# Side-chain recognition between a minibinder and a RidA family protein

The target is a RidA family protein from Marinicauda.

Target sequence: MRAARFSVSSLALCGAMMLGACGQEREPEASEPASASLSEVRSGTLGAYRTLAEAGDLVFVSAVTAPADETGRIPGDVESQTGAALTVLDEVLRDRGLSYETLVFTRVMIVAETGEIDSAGFTRAWQRAFGTRLRPHAPARSVVGIAALPQPGARVAIEAVAHVPGQPREETE

Starting minibinder sequence: SREEAEREIAEILEELAELFRPGRSFEAFGGRSLLRDYAQDFLKFAKENGISPSRALELIGEFGEVLADFYEEVREVIRRR

This is the structural model for those sequences.
């Protein structure tokens, strides 16, 4: 369910919101999200998780993928799925007031078909977002080949850690 | 100098053109957010180096269709004052 929600136009509604608790109390289910929090716990066929989890000045971002098409499959090759996943990551970051420049770490998981990954396709997409003359920032990164991702057709998933902007932590005071 | 600034802008634009060959849209790889970020950063660089917004657009325009999506996003950022 959750993977499907990242992948299809979000129809998955309703499982969670229902709601006519008797004792009153839909409030407990709404109070934690505080009505706008991207930290809301999500649940579905893959179990509970948060899109973002914060600890101090670090924000941990659950892995994102390219969106699925109407059949529930994620289309495209590694290059196109990397670009689309980066777009989703950007949207998640911006919803929290962050940006690619706040990323300090990413892990990229690429499905290895026939024992190898399409690292050239991945790199072509990646280098458009990071390390250019106008946008020189790049996060720490690991890239690994994996056997599969849960969403049909998925070839690329990106998890990340961001730092909340504030005073730069210089060590040279 | 202005001449040095325009040379540096041309180098930046050549990099962007190469990164997005063969004419793939910026939208495909970062949606409007990434394309807008590049447009804003480019205009900031141009301003810091004394290049007017209209001159900056002229320089992008010299790349023709290769940077057409970027041209339009820069133009839109300029117009949204």
């Amino acid at each position: 369910m959750r993977a499907a929600r990242f992948s299809v136009s979000s129809l998955a509604l309703c499982g969670a919101m229902m709601l006519g608790a008797c004792g009153q109390e839909r409030e407990p289910e709404a109070s934690e999200p505080a009505s706008a929090s991207l930290s809301e716990v999500r649940s579905g066929t893959l179990g509970a998780y948060r899109t973002l989890a914060e600890a101090g000045d670090l924000v941990f971002v659950s892995a994102v993928t390219a969106p699925a098409d109407e059949t529930g499959r994620i289309p495209g090759d590694v290059e196109s799925q990397t670009g689309a996943a980066l777009t989703v990551l950007d949207e998640v970051l911006r919803d929290r007031g962050l940006s690619y420049e706040t990323l300090v770490f990413t892990r990229v998981m690429i499905v290895a078909e026939t024992g190898e990954i399409d690292s050239a396709g991945f790199t072509r997409a990646w280098q458009r977002a990071f390390g250019t003359r106008l946008r020189p920032h790049a996060p720490a990164r690991s890239v690994v080949g994996i056997a599969a991702l849960p969403q049909p057709g998925a070839r690329v998933a990106i998890e990340a850690v961001a730092h909340v902007p504030g005073q730069p932590r210089e060590e040279t005071e | 100098s202005r001449e040095e600034a325009e040379r540096e802008i041309a180098e930046i634009l050549e990099e962007l053109a190469e990164l997005f060959r063969p004419g793939r849209s910026f939208e495909a790889f970062g949606g409007r957010s990434l394309l807008r970020d590049y447009a804003q950063d480019f205009l900031k660089f141009a301003k810091e180096n004394g290049i007017s917004p209209s001159r900056a657009l002229e320089l992008i325009g010299e790349f023709g269709e290769v940077l057409a999506d970027f041209y339009e996003e820069v133009r839109e950022v300029i117009r949204r004052r």

Every structure and binding effect described here is predicted by computation, not measured.

## Trial 1: E8R+F20I+F29K

The combination E8R+F20I+F29K is predicted to destabilize the complex severely. In the starting binder, Phe20 in the loop and Phe29 in helix 2 both rest against target Arg128, with Phe29 also touching Glu79. Binder Glu8 in helix 1 only grazes target Arg133. The variant has no reliable placement, so its contacts are unknown, but losing aromatic surface beside an arginine is a plausible cost.

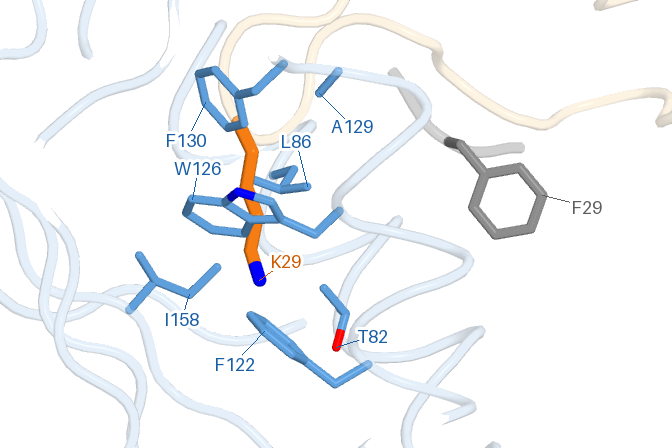
F29K, overlaid on the earlier design's pose near target Leu86, Phe122, Trp126 and Phe130, with the old side chain gray, the new one orange and target residues blue. Each close-up shows one of several predicted models, with close polar atoms joined by dashes; only those that persist from model to model count as bonds in the text.

## Trial 2: E15M+Y38I+D41E

E15M+Y38I+D41E is predicted to be highly deleterious. Binder Glu15 in helix 1 hydrogen-bonds to the backbone of target Arg133. In helix 2, Tyr38 bonds to target Thr132 and the Arg128 backbone, while Asp41 pairs with target Arg135. The variant's position is uncertain, but methionine and isoleucine cannot reproduce those hydrogen bonds, which may explain the loss.

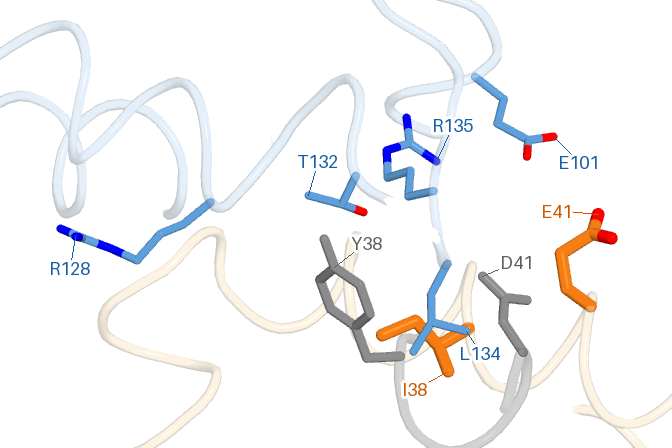
Y38I and D41E, with target Arg128, Thr132, Leu134 and Arg135.

## Trial 3: S33L+D41K

S33L+D41K, both in helix 2, is predicted to stabilize the complex greatly, and it becomes the current lead. Binder Ser33 hydrogen-bonds to target Asp90, whereas leucine lies against Thr87 and Glu91. Binder Lys41 exchanges the aspartate's salt bridge with target Arg135 for packing against Leu134 and Arg135. Binder Asp37 also leaves the like-charged target Asp90, though it loses its pairing with Arg94. Added hydrocarbon contact and reduced repulsion may outweigh the lost polar bonds, but neither mutation can be credited alone.

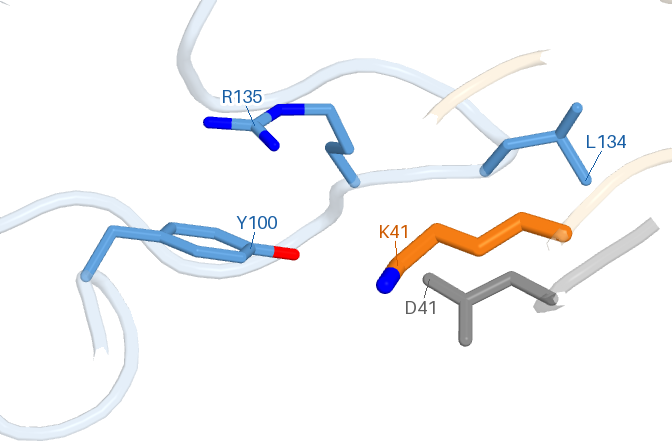
D41K, with target Tyr100, Leu134 and Arg135.

## Trial 4: R24D+G30A

Against the current lead, R24D+G30A is predicted to be very damaging. Arg24 in the binder's loop forms salt bridges with target Asp77 and Glu79, which an aspartate would be expected to repel. Binder Gly30 in helix 2 sits close to target Thr87, where even a methyl group might intrude. Both explanations are inferences, since the variant finds no dependable binding arrangement.

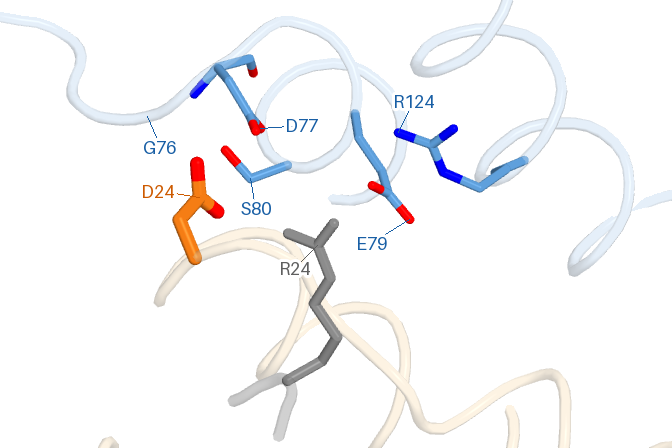
R24D, overlaid on the earlier design's pose, with target Asp77, Glu79 and Arg124.

## Trial 5: G30S+F42L

A large destabilization of the complex is predicted for G30S+F42L. In the current lead, binder Gly30 skims target Thr87, and Phe42, farther along helix 2, leans on target Leu134. Serine could crowd the first site and leucine could underfill the second. With the variant's placement unresolved, this trial cannot separate the two.

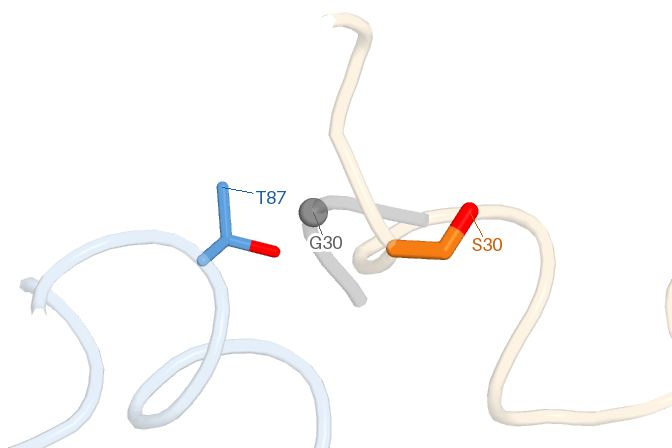
G30S, with target Thr87.

## Trial 6: A28D+F42L+E73A

A28D+F42L+E73A is predicted to be beneficial and is carried forward. Binder Leu42 preserves the contact with target Leu134, which shifts suspicion for the previous result toward G30S. In the binder's loop, Asp28 brushes target Ser80 where alanine has no lasting contact, and Arg24 gains packing against target Glu79. Binder position 73 in helix 4 stays out of contact. The gain may arise in the loop, but no mutation is isolated.

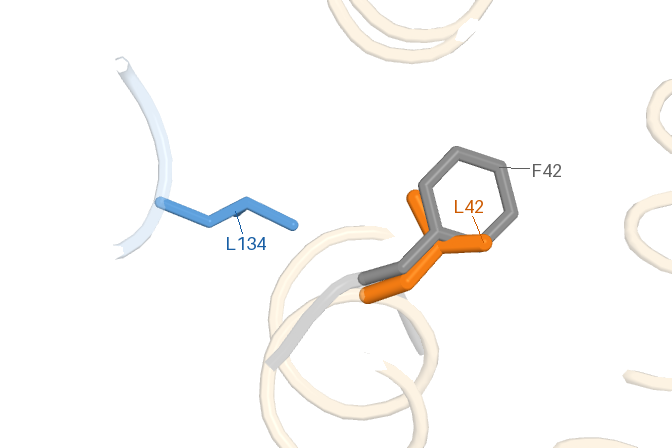
F42L, with target Leu134.

## Trial 7: S25D+K47R

The pair S25D+K47R is predicted to be advantageous and joins the current lead. Neither binder position, 25 in the loop or 47 in helix 2, touches the target consistently before or after. Elsewhere, binder Glu11, Phe26 and Phe29 gain packing against target Arg133, Arg128 and Thr87, respectively, while binder Gly30 loses its backbone hydrogen bond to Thr87. The effect appears indirect, and the contacts do not reveal its cause.

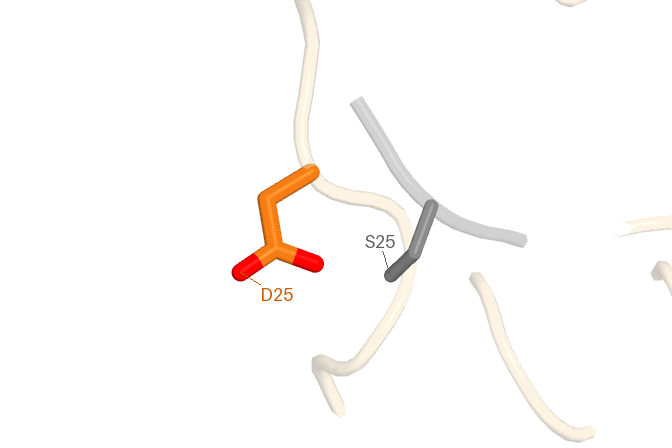
S25D, with no target residue near enough to be drawn.

## Trial 8: F20L+L33I

F20L+L33I is predicted to destabilize the complex. Binder Leu20 makes only glancing contact with target Arg128, which phenylalanine covers. Binder Ile33 likewise trades leucine's firm contact with target Thr87 for faint ones with Thr87, Glu91 and Arg94. Both replacements remain hydrophobic, so shape probably matters: leucine lacks a flat ring, and isoleucine branches closer to the backbone.

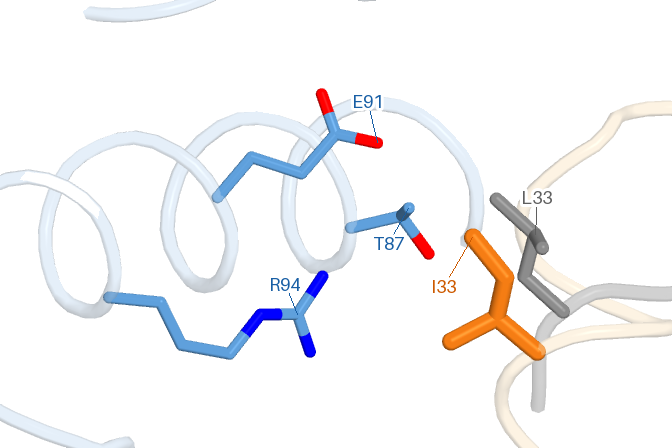
L33I, with target Thr87, Glu91 and Arg94.

## Trial 9: E11Q+E15T+R24K

The prediction for E11Q+E15T+R24K is deleterious. All three binder positions lose steady contact with the target. Neutral Gln11 cannot keep the salt bridge to target Arg133, and the shorter Thr15 gives up the hydrogen bond to that residue's backbone. Lys24 retains a positive charge but no longer pairs with target Asp77 and Glu79, perhaps because it lacks arginine's broad guanidinium group. A new salt bridge from binder Asp25 to target Arg128 evidently does not compensate.

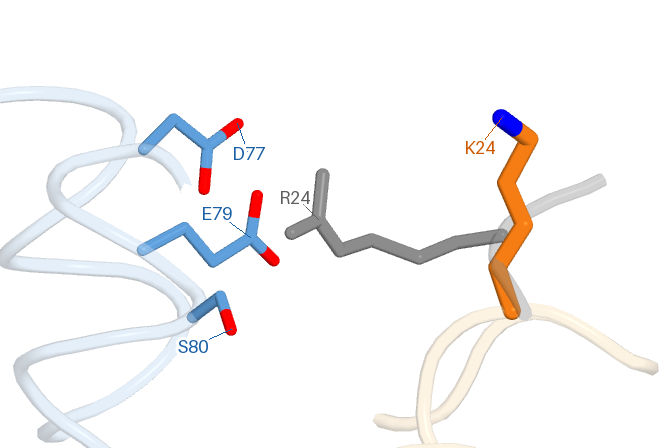
R24K, with target Asp77, Glu79 and Ser80.

## Trial 10: E8L+E15D+F20K

E8L+E15D+F20K is predicted to be severely damaging. Binder Leu8 remains as marginal to target Arg133 as the glutamate it replaces. Binder Asp15 forms a salt bridge with Arg133 but loses glutamate's backbone hydrogen bond and its packing against target Thr132 and Arg133. Binder Lys20 leaves target Arg128, and binder Arg24 separates from target Glu79. Keeping an acid at position 15 is apparently not enough to offset these losses.

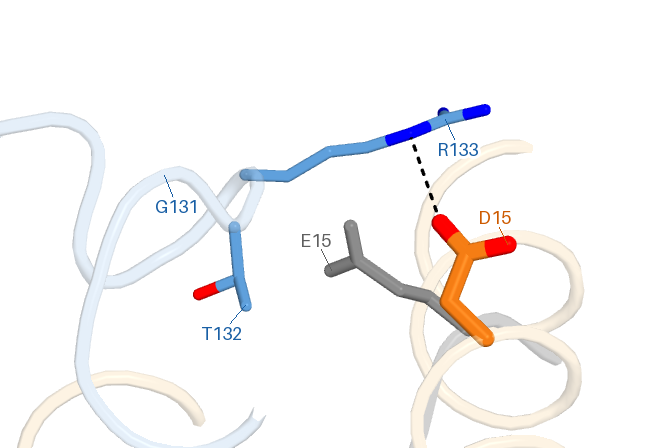
E15D, with target Gly131, Thr132 and Arg133.

## Trial 11: L19D+G30S

L19D+G30S is predicted to destabilize the complex sharply, and the variant cannot be placed with assurance. Binder Leu19 in helix 1 nestles against target Gln127, Arg128 and Thr132, where aspartate would replace hydrocarbon surface with a charge that is costly to bury. Binder Gly30 lies just off target Gly83, Ala84 and Thr87. Every variant with a side chain there fares much worse, suggesting limited room, although other mutations always accompany it.

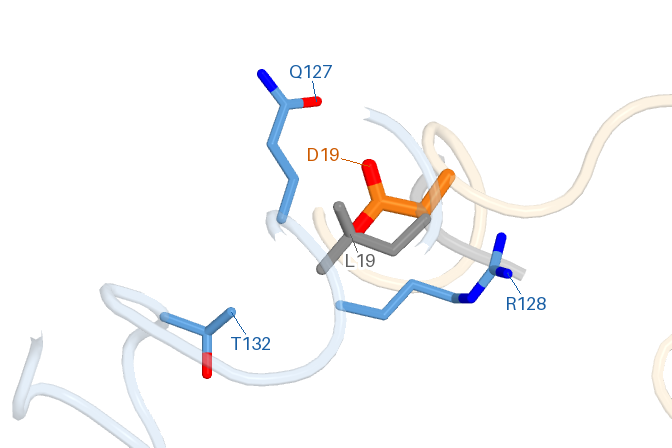
L19D, overlaid on the earlier design's pose, with target Gln127, Arg128 and Thr132.

## Trial 12: E11R+E15M+L34A

A strongly deleterious effect is predicted for E11R+E15M+L34A. The mutations remove the binder glutamates that engage target Arg133 and put a like charge nearby. They also truncate binder Leu34 in helix 2, which rests against target Arg128 and Arg135. No trustworthy arrangement emerges, so repulsion and lost packing remain possible explanations only.

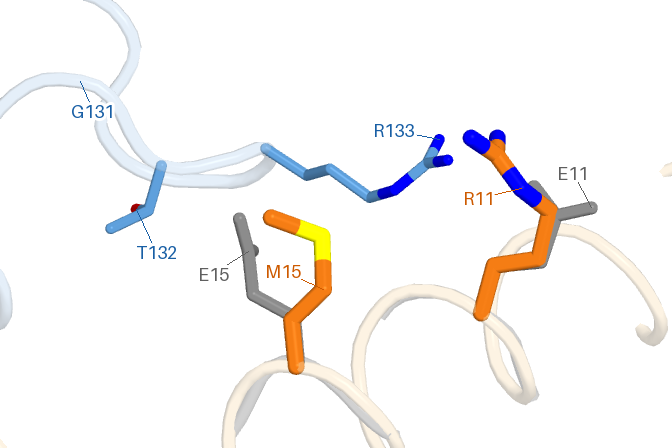
E15M and E11R, overlaid on the earlier design's pose, with target Gly131, Thr132 and Arg133.

## Trial 13: E15R+D28L+F29H

E15R+D28L+F29H is predicted to be highly damaging. Binder Arg15 abandons target Thr132 and Arg133 and merely grazes Gln127, while binder Glu11 also loses its hold on Arg133. Binder Leu28 touches target Ser80 but cannot make the hydrogen bond that Asp28 forms in the current lead. Binder His29 keeps phenylalanine's contacts with target Pro67 and Ala84 but loses Thr87 and Val88, suggesting that a smaller, more polar ring suits this patch less well.

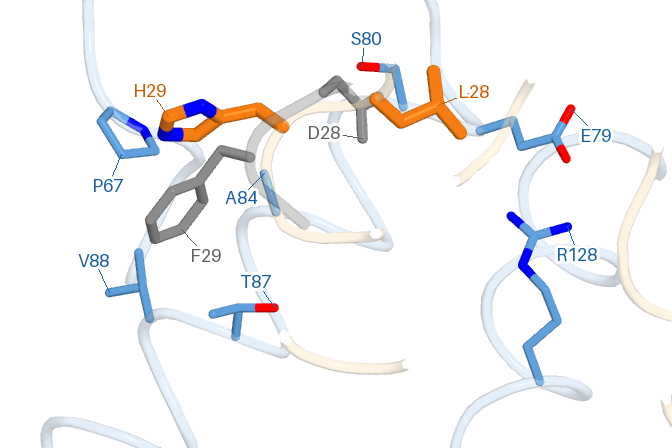
F29H and D28L, with target Pro67, Ser80, Ala84, Thr87 and Val88.

## Trial 14: E8L+I12T

E8L+I12T, both in helix 1, is predicted to be deleterious. Binder position 8 again stays peripheral. Binder Ile12 spans target Arg133 and Leu134, whereas the smaller, polar threonine reaches only Leu134. Binder Phe26 and Phe29 also lose contact with target Arg128 and Val88, respectively. The contacts point toward I12T as the cause, though it is not tested alone.

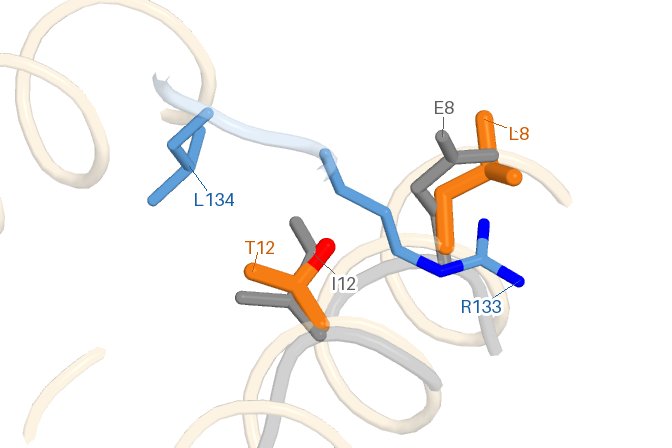
I12T and E8L, with target Arg133 and Leu134.

## Trial 15: F20L+F26Y

The loop mutations F20L+F26Y are predicted to destabilize the complex. Both binder positions lie against target Arg128 before and after, so the contacts do not explain the decline. F20L also appears in an earlier unfavorable variant, consistent with a preference for phenylalanine, but the added hydroxyl of binder Tyr26 could contribute.

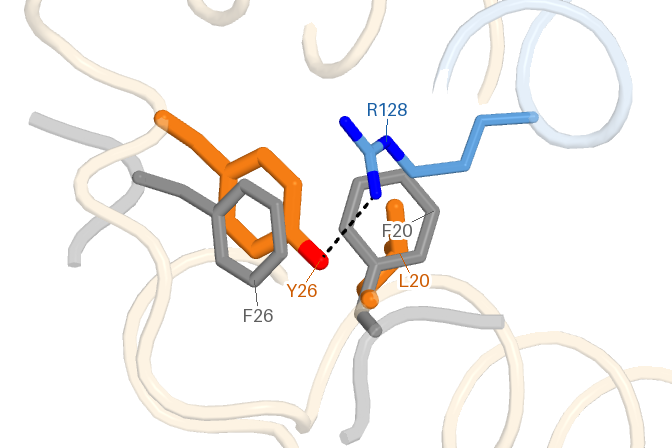
F20L and F26Y, with target Arg128.

## The final design

The best design comes from trial 7 and carries S25D+A28D+S33L+D41K+F42L+K47R+E73A. It is predicted to form a much more stable complex than the starting binder, and its interface is modelled with confidence.

Final sequence: SREEAEREIAEILEELAELFRPGRDFEDFGGRLLLRDYAQKLLKFARENGISPSRALELIGEFGEVLADFYEAVREVIRRR

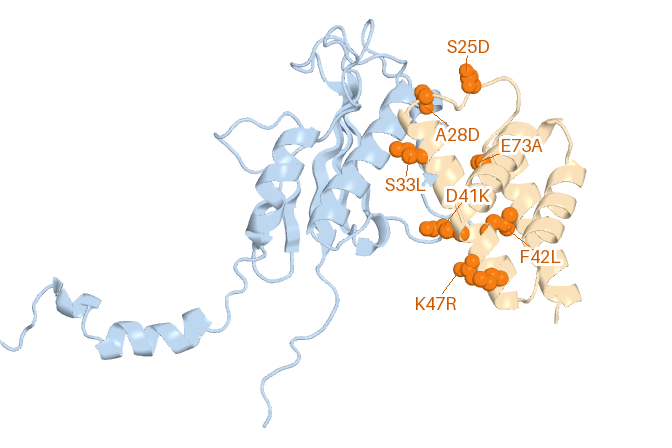
The final complex, with the target pale blue, the binder pale orange and side chains that differ from the start as orange spheres.

## What this target wants from a binder

The predictions favor a binder that covers the target from Gln127 to Arg135, packing against its arginines as well as pairing with them. In binder helix 1, this means glutamates at 11 and 15 and hydrophobic bulk from Ile12 and Leu19. Binder Phe20 and Phe26 lie against target Arg128. In helix 2, Leu34, Lys41 and Leu42 supply packing, Asp37 pairs with target Arg135, and Tyr38 combines an aromatic surface with hydrogen bonding.

On the target surface formed by Pro67 and the stretch from Asp77 to Val88, the predictions favor binder Arg24 facing the acids, Asp28 bonding to target Ser80, Phe29 and Leu33 providing nonpolar contact, and glycine at 30.

They disfavor positive charges in place of the helix 1 glutamates, smaller or more polar residues at packing sites, and added bulk at binder position 30. Even conservative substitutions deserve caution. Because every trial combines mutations, these preferences are inferred from patterns and are not established for individual residues.